Antibody Fv variants against a DUF4326 domain-containing protein

The target is a DUF4326 domain-containing protein: MTAVVNKHTHIKTPNDTYIGRGGKWGNPFVIGKDGDRNEVVRKYRCMITANDKLLADIHELKGRNLVCFCAPKLCHGDILKELADRS

The starting Fv, numbered sequentially along each chain: VH: QVQLVQSGAEVKKPGASVKVSCKASGYDFDWTFYHWVRQAPGQGLEWMGRILTDEGETKYAPRLQDRVTMTRDTSTSTVYMELSSLRSEDTAVYYCARDDFDSEESDGPLAYWGQGTTVTVSS VL: DVVMTQSPLSLPVTLGQPASISCKSSQSLLLFGNLSMLNWFQQRPGQSPRRLIYKASNLDSGVPDRFSGSGSGTDFTLKISRVEAEDVGVYYCMQSNYEGHTFGQGTRLEIK

Co-folded model of the target and the binder:
């Protein structure tokens, strides 16, 4: 089962995949600069669903712990979890 | 405050290897990208590669990928770069650098830099 | 590989005058369709590089507001509105991508 976890509270496992900035799955939109939290997540959804290359790789995330620093707040990890679980 | 302190200068012969260390102090060694960048005398900056600390996942510049290895030791908050089969053109200052992706409000690659380590390759 | 090309490579400037440095990428730097992952660094003589700008136009904390970055896609510019003596050094652009990074050749800024 795919999960979104916070790097500051999560106990590391071999099933962890980094989804933060600097990595393949990072959210380039910044809260405050690119909108509030809801707008930033909406922009990420629009961006990733238009990216055929990333969508082709989304299955790599299925069943993994998606490590970010935003959970449990709404974040791009929630979009990735949704897409991965449907793949 | 993030500080990156690198190991001391090295003198090597062609064909040898060198391993440079970069000790991070402060928070957030976990789940962080560390990079190595070198600068030959009088030349520009060359990105060598990077490592994501917790996964150990690396990406190397294609020109160096057969000779460079990056590792880390989470217990000492230290990253390492090893360059093998040294040549005279590997003489350079080697820098470590860290990304600044520690919060939803901070952003950007190579935000913090070490002091540099001079590696001299001579016969 | 993404090739980053700077011009000019040498930039003599009179104190108090503006300076402009161009950086051109061999490939579009638009990440996810609308974000340019282009960064600028300053290296003063004898020092480690210092990041000035990330994401083409975002000024780092502590960087004077006489510095600005602009551009999108393949063409980027770093401007200094009024050059000061402390601005002497070499300026590098760098593309950032999770697969790897590439620096430009550097532009040496000198006071003439």
């Amino acid at each position: 089962m795919t999960a979104v976890v916070n790097k500051h509270t999560h106990i590391k496992t071999p099933n962890d995949t980094y989804i933060g900035r600097g990595g393949k799955w990072g959210n380039p939109f910044v809260i405050g600069k690119d909108g509030d939290r809801n707008e930033v997540v909406r922009k990420y959804r629009c961006m990733i669903t238009a990216n055929d290359k990333l969508l082709a790789d989304i299955h790599e995330l299925k069943g993994r712990n998606l490590v970010c620093f935003c959970a449990p707040k709404l974040c791009h990890g929630d979009i990735l979890k949704e897409l991965a679980d449907r793949s | 405050q993030v500080q990156l302190v690198q190991s001391g200068a090295e003198v090597k012969k062609p064909g040898a290897s060198v391993k440079v260390s970069c000790k991070a102090s402060g928070y957030d060694f976990d789940w962080t990208f560390y990079h190595w960048v070198r600068q030959a005398p009088g030349q520009g900056l060359e990105w060598m590669g990077r490592i994501l600390t917790d996964e150990g996942e690396t990406k190397y510049a294609p020109r160096l990928q057969d000779r460079v290895t990056m590792t880390r030791d989470t217990s000492t908050s230290t990253v390492y770069m090893e360059l093998s089969s040294l040549r005279s053109e590997d003489t350079a200052v080697y820098y470590c650098a860290r990304d600044d992706f520690d919060s939803e409000e901070s952003d950007g690659p190579l935000a913090y830099w070490g002091q540099g380590t001079t590696v001299t390759v001579s016969s | 590989d993404v090739v980053m090309t700077q011009s000019p490579l040498s930039l003599p400037v009179t104190l108090g005058q503006p300076a402009s440095i161009s950086c051109k990428s061999s490939q579009s730097l638009l990440l996810f369709g609308n974000l340019s992952m282009l960064n600028w660094f300053q290296q003063r003589p004898g020092q480690s590089p210092r990041r000035l700008i990330y994401k083409a136009s975002n000024l780092d904390s502590g960087v004077p507001d006489r510095f600005s970055g602009s551009g999108s896609g393949t063409d980027f510019t770093l401007k200094i509105s009024r050059v000061e003596a402390e601005d002497v050094g070499v300026y590098y652009c760098m593309q950032s991508n999770y697969e790897g990074h590439t620096f430009g050749q550097g532009t040496r800024l000198e006071i003439k």

All structures and binding changes here are computational predictions, not measurements.

1. Heavy-chain glutamate 55 to isoleucine, together with heavy-chain serine 103 to aspartate, ranks better than the starting design. Glu55 hydrogen-bonds to the backbone of target Tyr18, whereas Ile55 has no lasting contact. Asp103 only grazes target Arg21 and Phe69, giving up serine's backbone hydrogen bond to Arg21. These losses do not explain the gain. Both substitutions carry forward, and this variant becomes the reference.

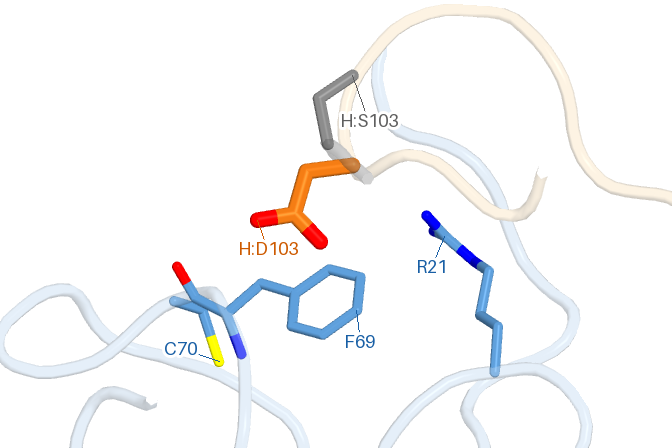
Heavy-chain serine 103 (gray) to aspartate (orange), with target Arg21, Phe69 and Cys70 in blue. Throughout, dashed lines are the polar contacts of just the one model drawn; the description keeps to bonds found in a majority of the models.

2. Pairing heavy-chain arginine 50 to threonine with light-chain tyrosine 98 to phenylalanine gives a variant that ranks worse than the reference. Thr50 loses arginine's hydrogen bond to the backbone of target Gly22. Tyr98 lies against target Gly23 and Lys24, while Phe98 keeps only Lys24. Both substitutions reduce contact with one target loop, so either could be responsible.

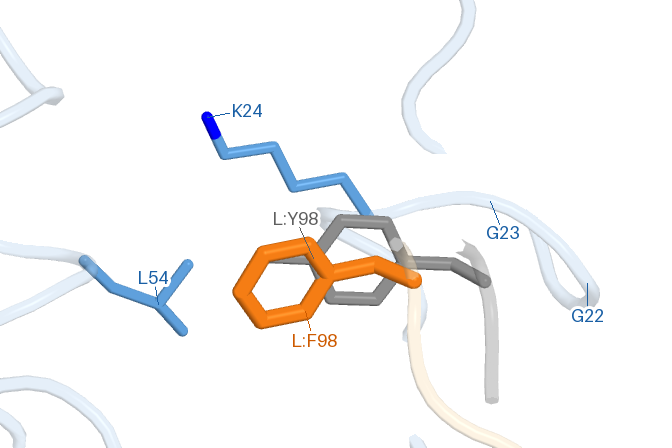
Light-chain tyrosine 98 to phenylalanine, with target Gly22, Gly23 and Lys24.

3. With heavy-chain tryptophan 31 to phenylalanine and heavy-chain phenylalanine 33 to threonine, the design ranks far worse. In the reference, these CDR-H1 rings share target Tyr18, with Trp31 also meeting target Lys7 and Val67, and Phe33 covering target Gly22 and Gly23. The variant cannot be placed reliably; its smaller side chains may leave this surface underfilled.

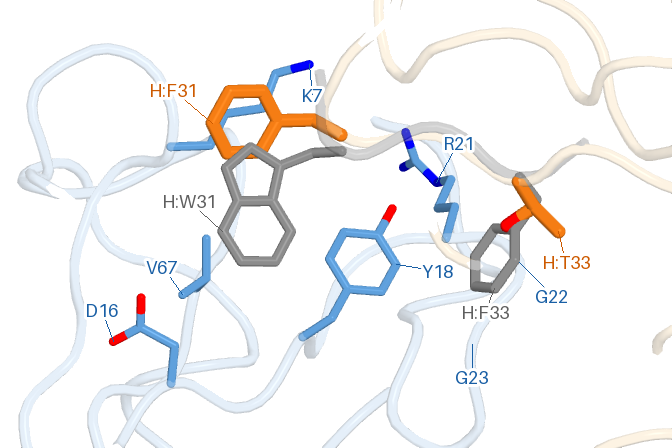
Heavy-chain tryptophan 31 to phenylalanine and phenylalanine 33 to threonine, overlaid on the reference pose near target Lys7, Tyr18 and Gly22.

4. Heavy-chain phenylalanine 33 to glutamine plus heavy-chain aspartate 107 to glutamate ranks far worse. A flexible amide replaces the ring against target Tyr18, Gly22 and Gly23, while the acid that forms a salt bridge with target Arg21 grows longer. The binding geometry becomes uncertain, leaving the new contacts unknown.

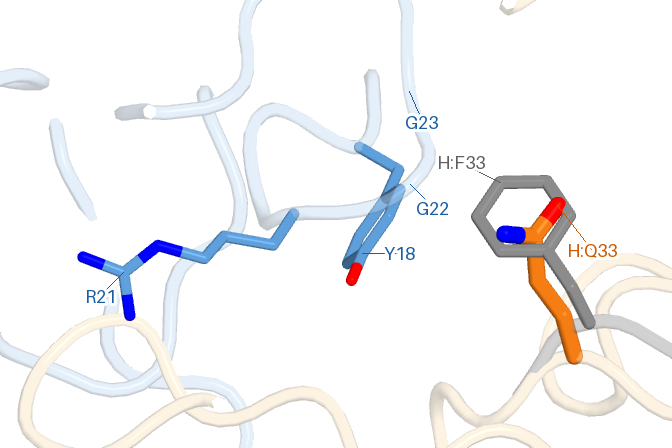
Heavy-chain phenylalanine 33 to glutamine, with target Tyr18, Gly22 and Gly23.

5. The variant combining heavy-chain aspartate 30 to glutamate and light-chain tyrosine 98 to asparagine ranks worse. Either acid merely brushes target Lys7. The clearer difference is that Asn98 scarcely reaches target Gly23 and Lys24, suggesting that the lost ring packing is the cost.

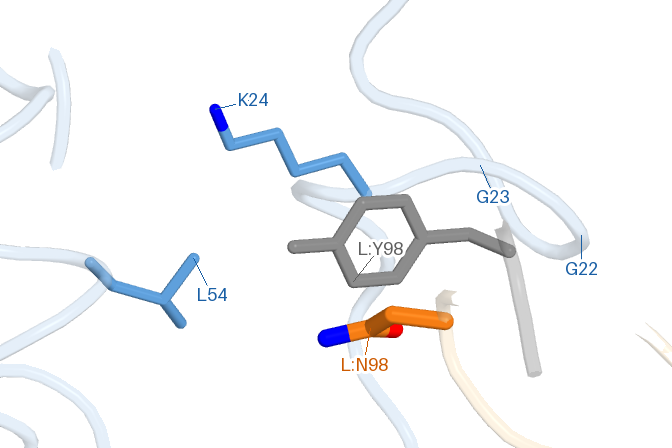
Light-chain tyrosine 98 to asparagine, beside target Gly23 and Lys24.

6. Heavy-chain phenylalanine 101 to tyrosine, made alone, ranks about the same. Both rings rest against target Arg21 and Gly22, and the hydroxyl finds no evident partner. Heavy-chain Asp107 gains contact with target Val30 without apparent benefit. The reference is unchanged.

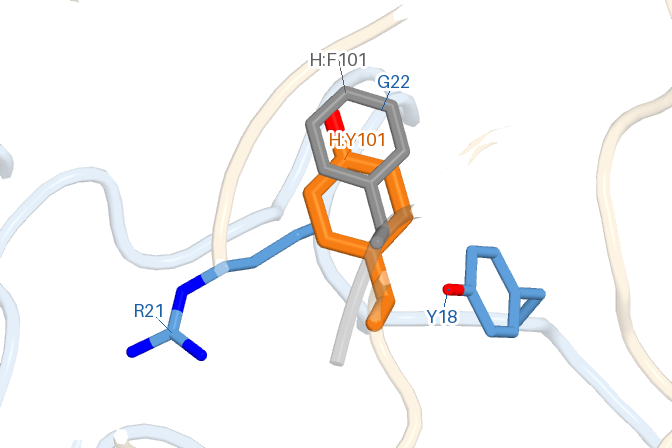
Heavy-chain phenylalanine 101 to tyrosine, with target Tyr18, Arg21 and Gly22.

7. When heavy-chain aspartate 103 to glutamine accompanies light-chain tyrosine 98 to glutamine, the variant ranks far worse. Gln103 loses aspartate's marginal contact with target Arg21 and Phe69, along with its negative charge. Gln98 only skims target Lys24 and Leu54, in place of tyrosine's packing. New contact between heavy-chain Asp102 and target Phe69 does not compensate.

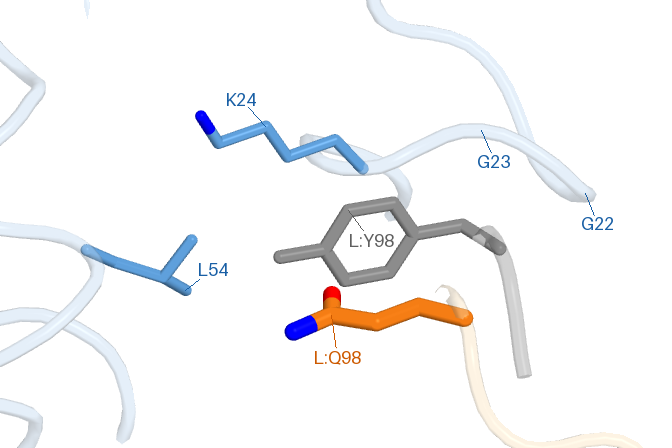
Light-chain tyrosine 98 to glutamine, with target Gly23, Lys24 and Leu54.

8. Light-chain phenylalanine 32 to serine with light-chain tyrosine 98 to glutamate ranks far worse. Phe32 in CDR-L1 sits against target Phe29 and Met47, a hydrophobic patch that the small, polar serine hardly reaches. Glu98 leaves target Gly23 and Lys24 for faint contact with target Asn51 and Leu54. Losing either ring could account for the drop.

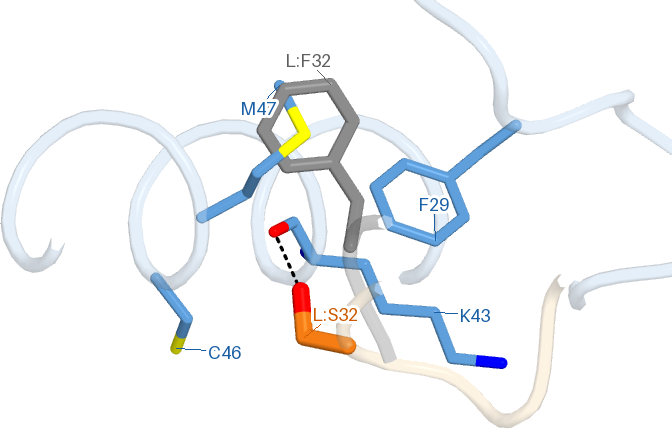
Light-chain phenylalanine 32 to serine near target Phe29, Lys43 and Met47, with the old binder overlaid on the new pose.

9. Changing heavy-chain tryptophan 31 to glutamate and heavy-chain phenylalanine 33 to serine makes the design rank far worse. No dependable arrangement of the complex emerges. An acid and a small alcohol are probably poor replacements for the broad rings around target Tyr18, though their separate effects are unresolved.

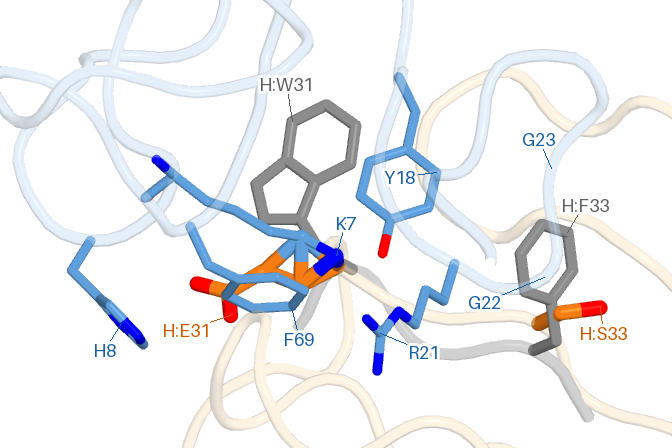
Heavy-chain tryptophan 31 to glutamate and phenylalanine 33 to serine, with target Lys7, Tyr18 and Gly22.

10. Heavy-chain aspartate 107 to tyrosine ranks better. This CDR-H3 position trades its salt bridge with target Arg21 for a hydrogen bond to that residue's backbone, and its packing extends from Arg21 to Gly22. Heavy-chain Asp102 also engages Arg21 as heavy-chain Phe101 lets go, and heavy-chain Trp31 picks up target Lys12. Covering the loop with a ring appears to be worth more here than the charge pair. This variant becomes the reference.

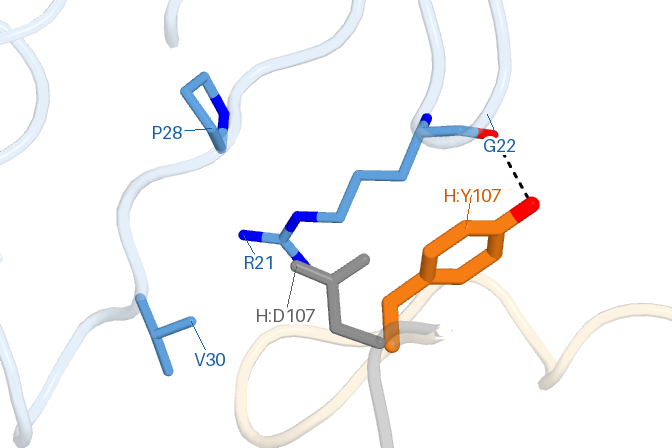
Heavy-chain aspartate 107 to tyrosine, with target Arg21, Gly22, Pro28 and Val30.

11. Adding heavy-chain threonine 53 to aspartate and heavy-chain phenylalanine 101 to tyrosine yields a variant that ranks better. Neither position holds a persistent target contact before or after, and heavy-chain Tyr107 loses its hydrogen bond to target Arg21, so the contacts offer no explanation. Tyr101 is neutral in variant 6, but that background differs, so Asp53 cannot take sole credit. Both enter the reference.

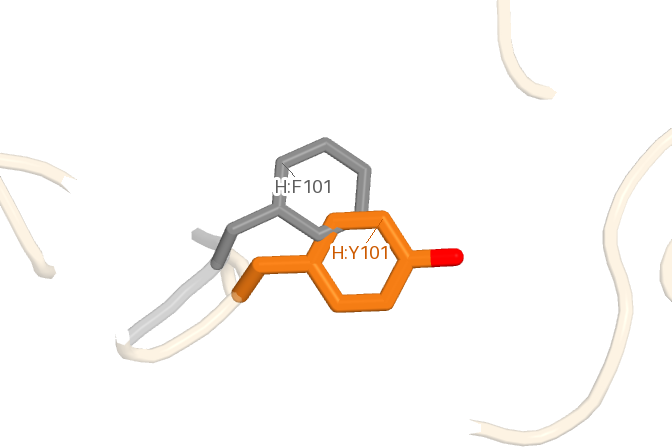
Heavy-chain phenylalanine 101 to tyrosine, with no target residue near enough to draw.

12. On its own, heavy-chain phenylalanine 33 to lysine ranks far worse. The ring over target Tyr18, Gly22 and Gly23 gives way to a flexible, charged chain, and the complex is no longer modelled with confidence. Glycines leave their backbone exposed, which plausibly suits a flat aromatic partner.

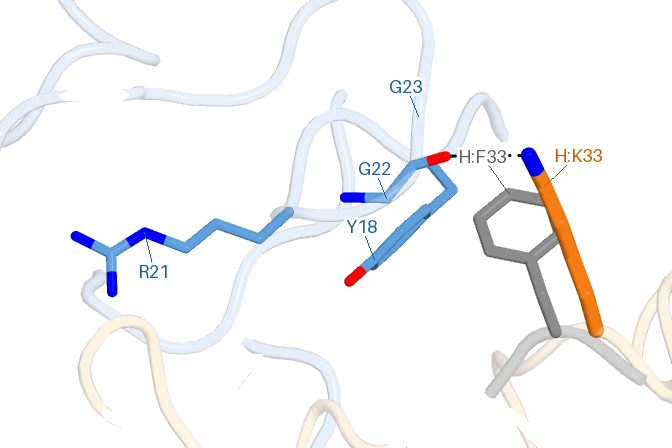
Heavy-chain phenylalanine 33 to lysine, beside target Tyr18, Gly22 and Gly23.

13. Together, heavy-chain leucine 52 to valine and light-chain tyrosine 98 to serine rank far worse. Leu52 in CDR-H2 leans on target Tyr18, and Tyr98 on target Gly23 and Lys24. Shortening both may open gaps, but the variant's placement is too uncertain to confirm this.

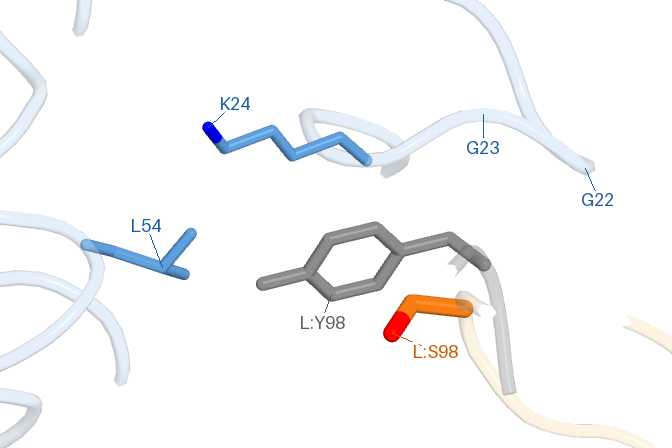
Light-chain tyrosine 98 to serine, with target Gly23 and Lys24.

14. With heavy-chain tryptophan 31 to methionine as its only substitution, the variant ranks far worse. Met31 retains target Lys7, Tyr18 and Val67 but loses Lys12. Heavy-chain Asp54 also loses its backbone hydrogen bond to target Lys12, and heavy-chain Asp102 its contact with target Gly20, although light-chain Lys55 gains a hydrogen bond to the backbone of target Pro28. Hydrophobicity alone seems insufficient; the indole's breadth and rigidity probably matter.

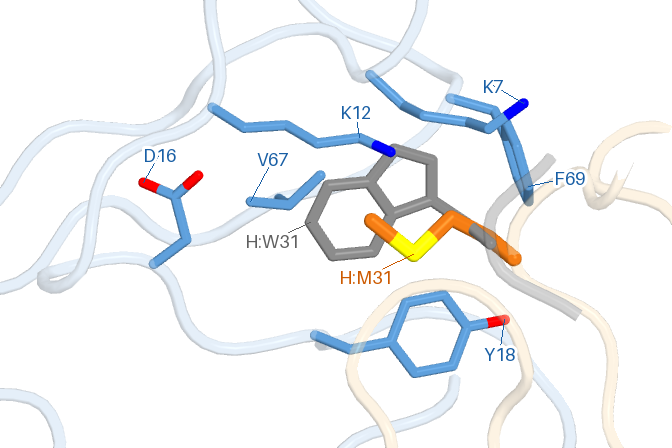
Heavy-chain tryptophan 31 to methionine, with target Lys7, Lys12, Tyr18 and Val67.

15. Heavy-chain isoleucine 55 to threonine alongside light-chain tyrosine 98 to glutamine ranks worse. Thr55 drops isoleucine's slight contact with target Asp16, and Gln98 keeps target Lys24 but not Gly23. Target Lys12 also loses its packing with heavy-chain Asp54 and lies near heavy-chain Arg72, where like charges may repel. Neither substitution is kept.

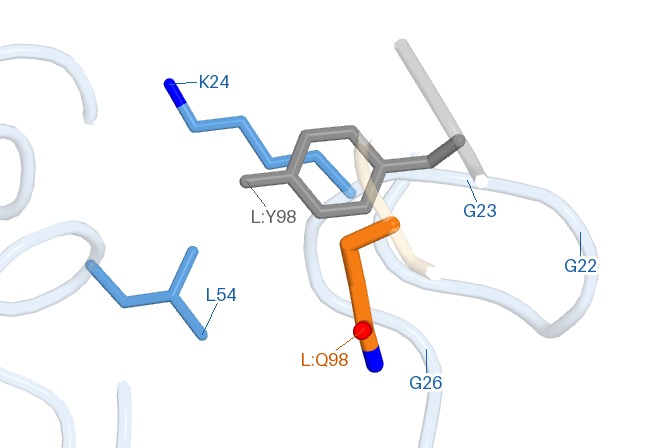
Light-chain tyrosine 98 to glutamine, with target Gly23, Lys24 and Gly26.

The best design overall is variant 11, which ranks far better than the start and has a confidently predicted interface. It carries heavy-chain threonine 53 to aspartate, glutamate 55 to isoleucine, phenylalanine 101 to tyrosine, serine 103 to aspartate and aspartate 107 to tyrosine.

Its sequence: VH: QVQLVQSGAEVKKPGASVKVSCKASGYDFDWTFYHWVRQAPGQGLEWMGRILDDIGETKYAPRLQDRVTMTRDTSTSTVYMELSSLRSEDTAVYYCARDDYDDEESYGPLAYWGQGTTVTVSS VL: DVVMTQSPLSLPVTLGQPASISCKSSQSLLLFGNLSMLNWFQQRPGQSPRRLIYKASNLDSGVPDRFSGSGSGTDFTLKISRVEAEDVGVYYCMQSNYEGHTFGQGTRLEIK

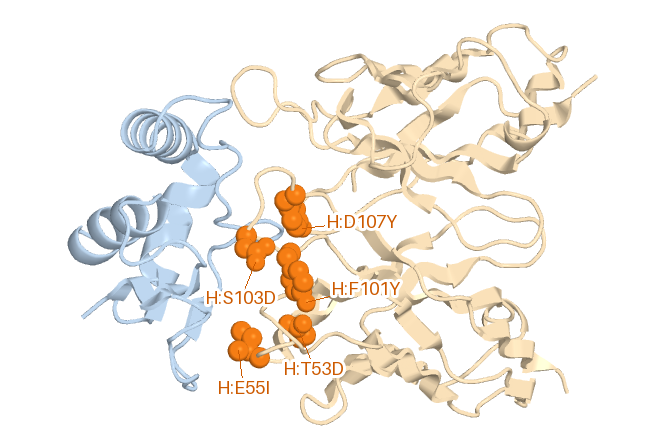
The final complex, with the target pale blue, the binder pale orange and side chains that differ from the start as orange spheres.

Against this target, the predictions favor aromatic coverage of its strand residue Tyr18 and its loop from Gly20 to Lys24. The strongest evidence comes from single substitutions, which support heavy-chain Trp31 among target Lys7, Lys12, Tyr18 and Val67, heavy-chain Phe33 over target Tyr18, Gly22 and Gly23, and heavy-chain Tyr107 against target Arg21 and Gly22. Light-chain Tyr98 on target Gly23 and Lys24, light-chain Phe32 on target Met47 and heavy-chain Leu52 on target Tyr18 also look worth keeping, although each is replaced only alongside another substitution.

Polar contacts surround this core in the final model. Heavy-chain Asp54 and Asp102 form salt bridges with target Lys12 and Arg21 respectively, heavy-chain Asp30 hydrogen-bonds to target Lys7 and His8, and heavy-chain Arg50 to the backbone of target Gly22. The heavy-chain pairs Ile55 with Asp103 and Asp53 with Tyr101 are favored without a clear structural reason. For predicted binding, the main thing to avoid is exchanging the interface rings for smaller, flexible or charged side chains, even when the replacement reaches much the same target residues.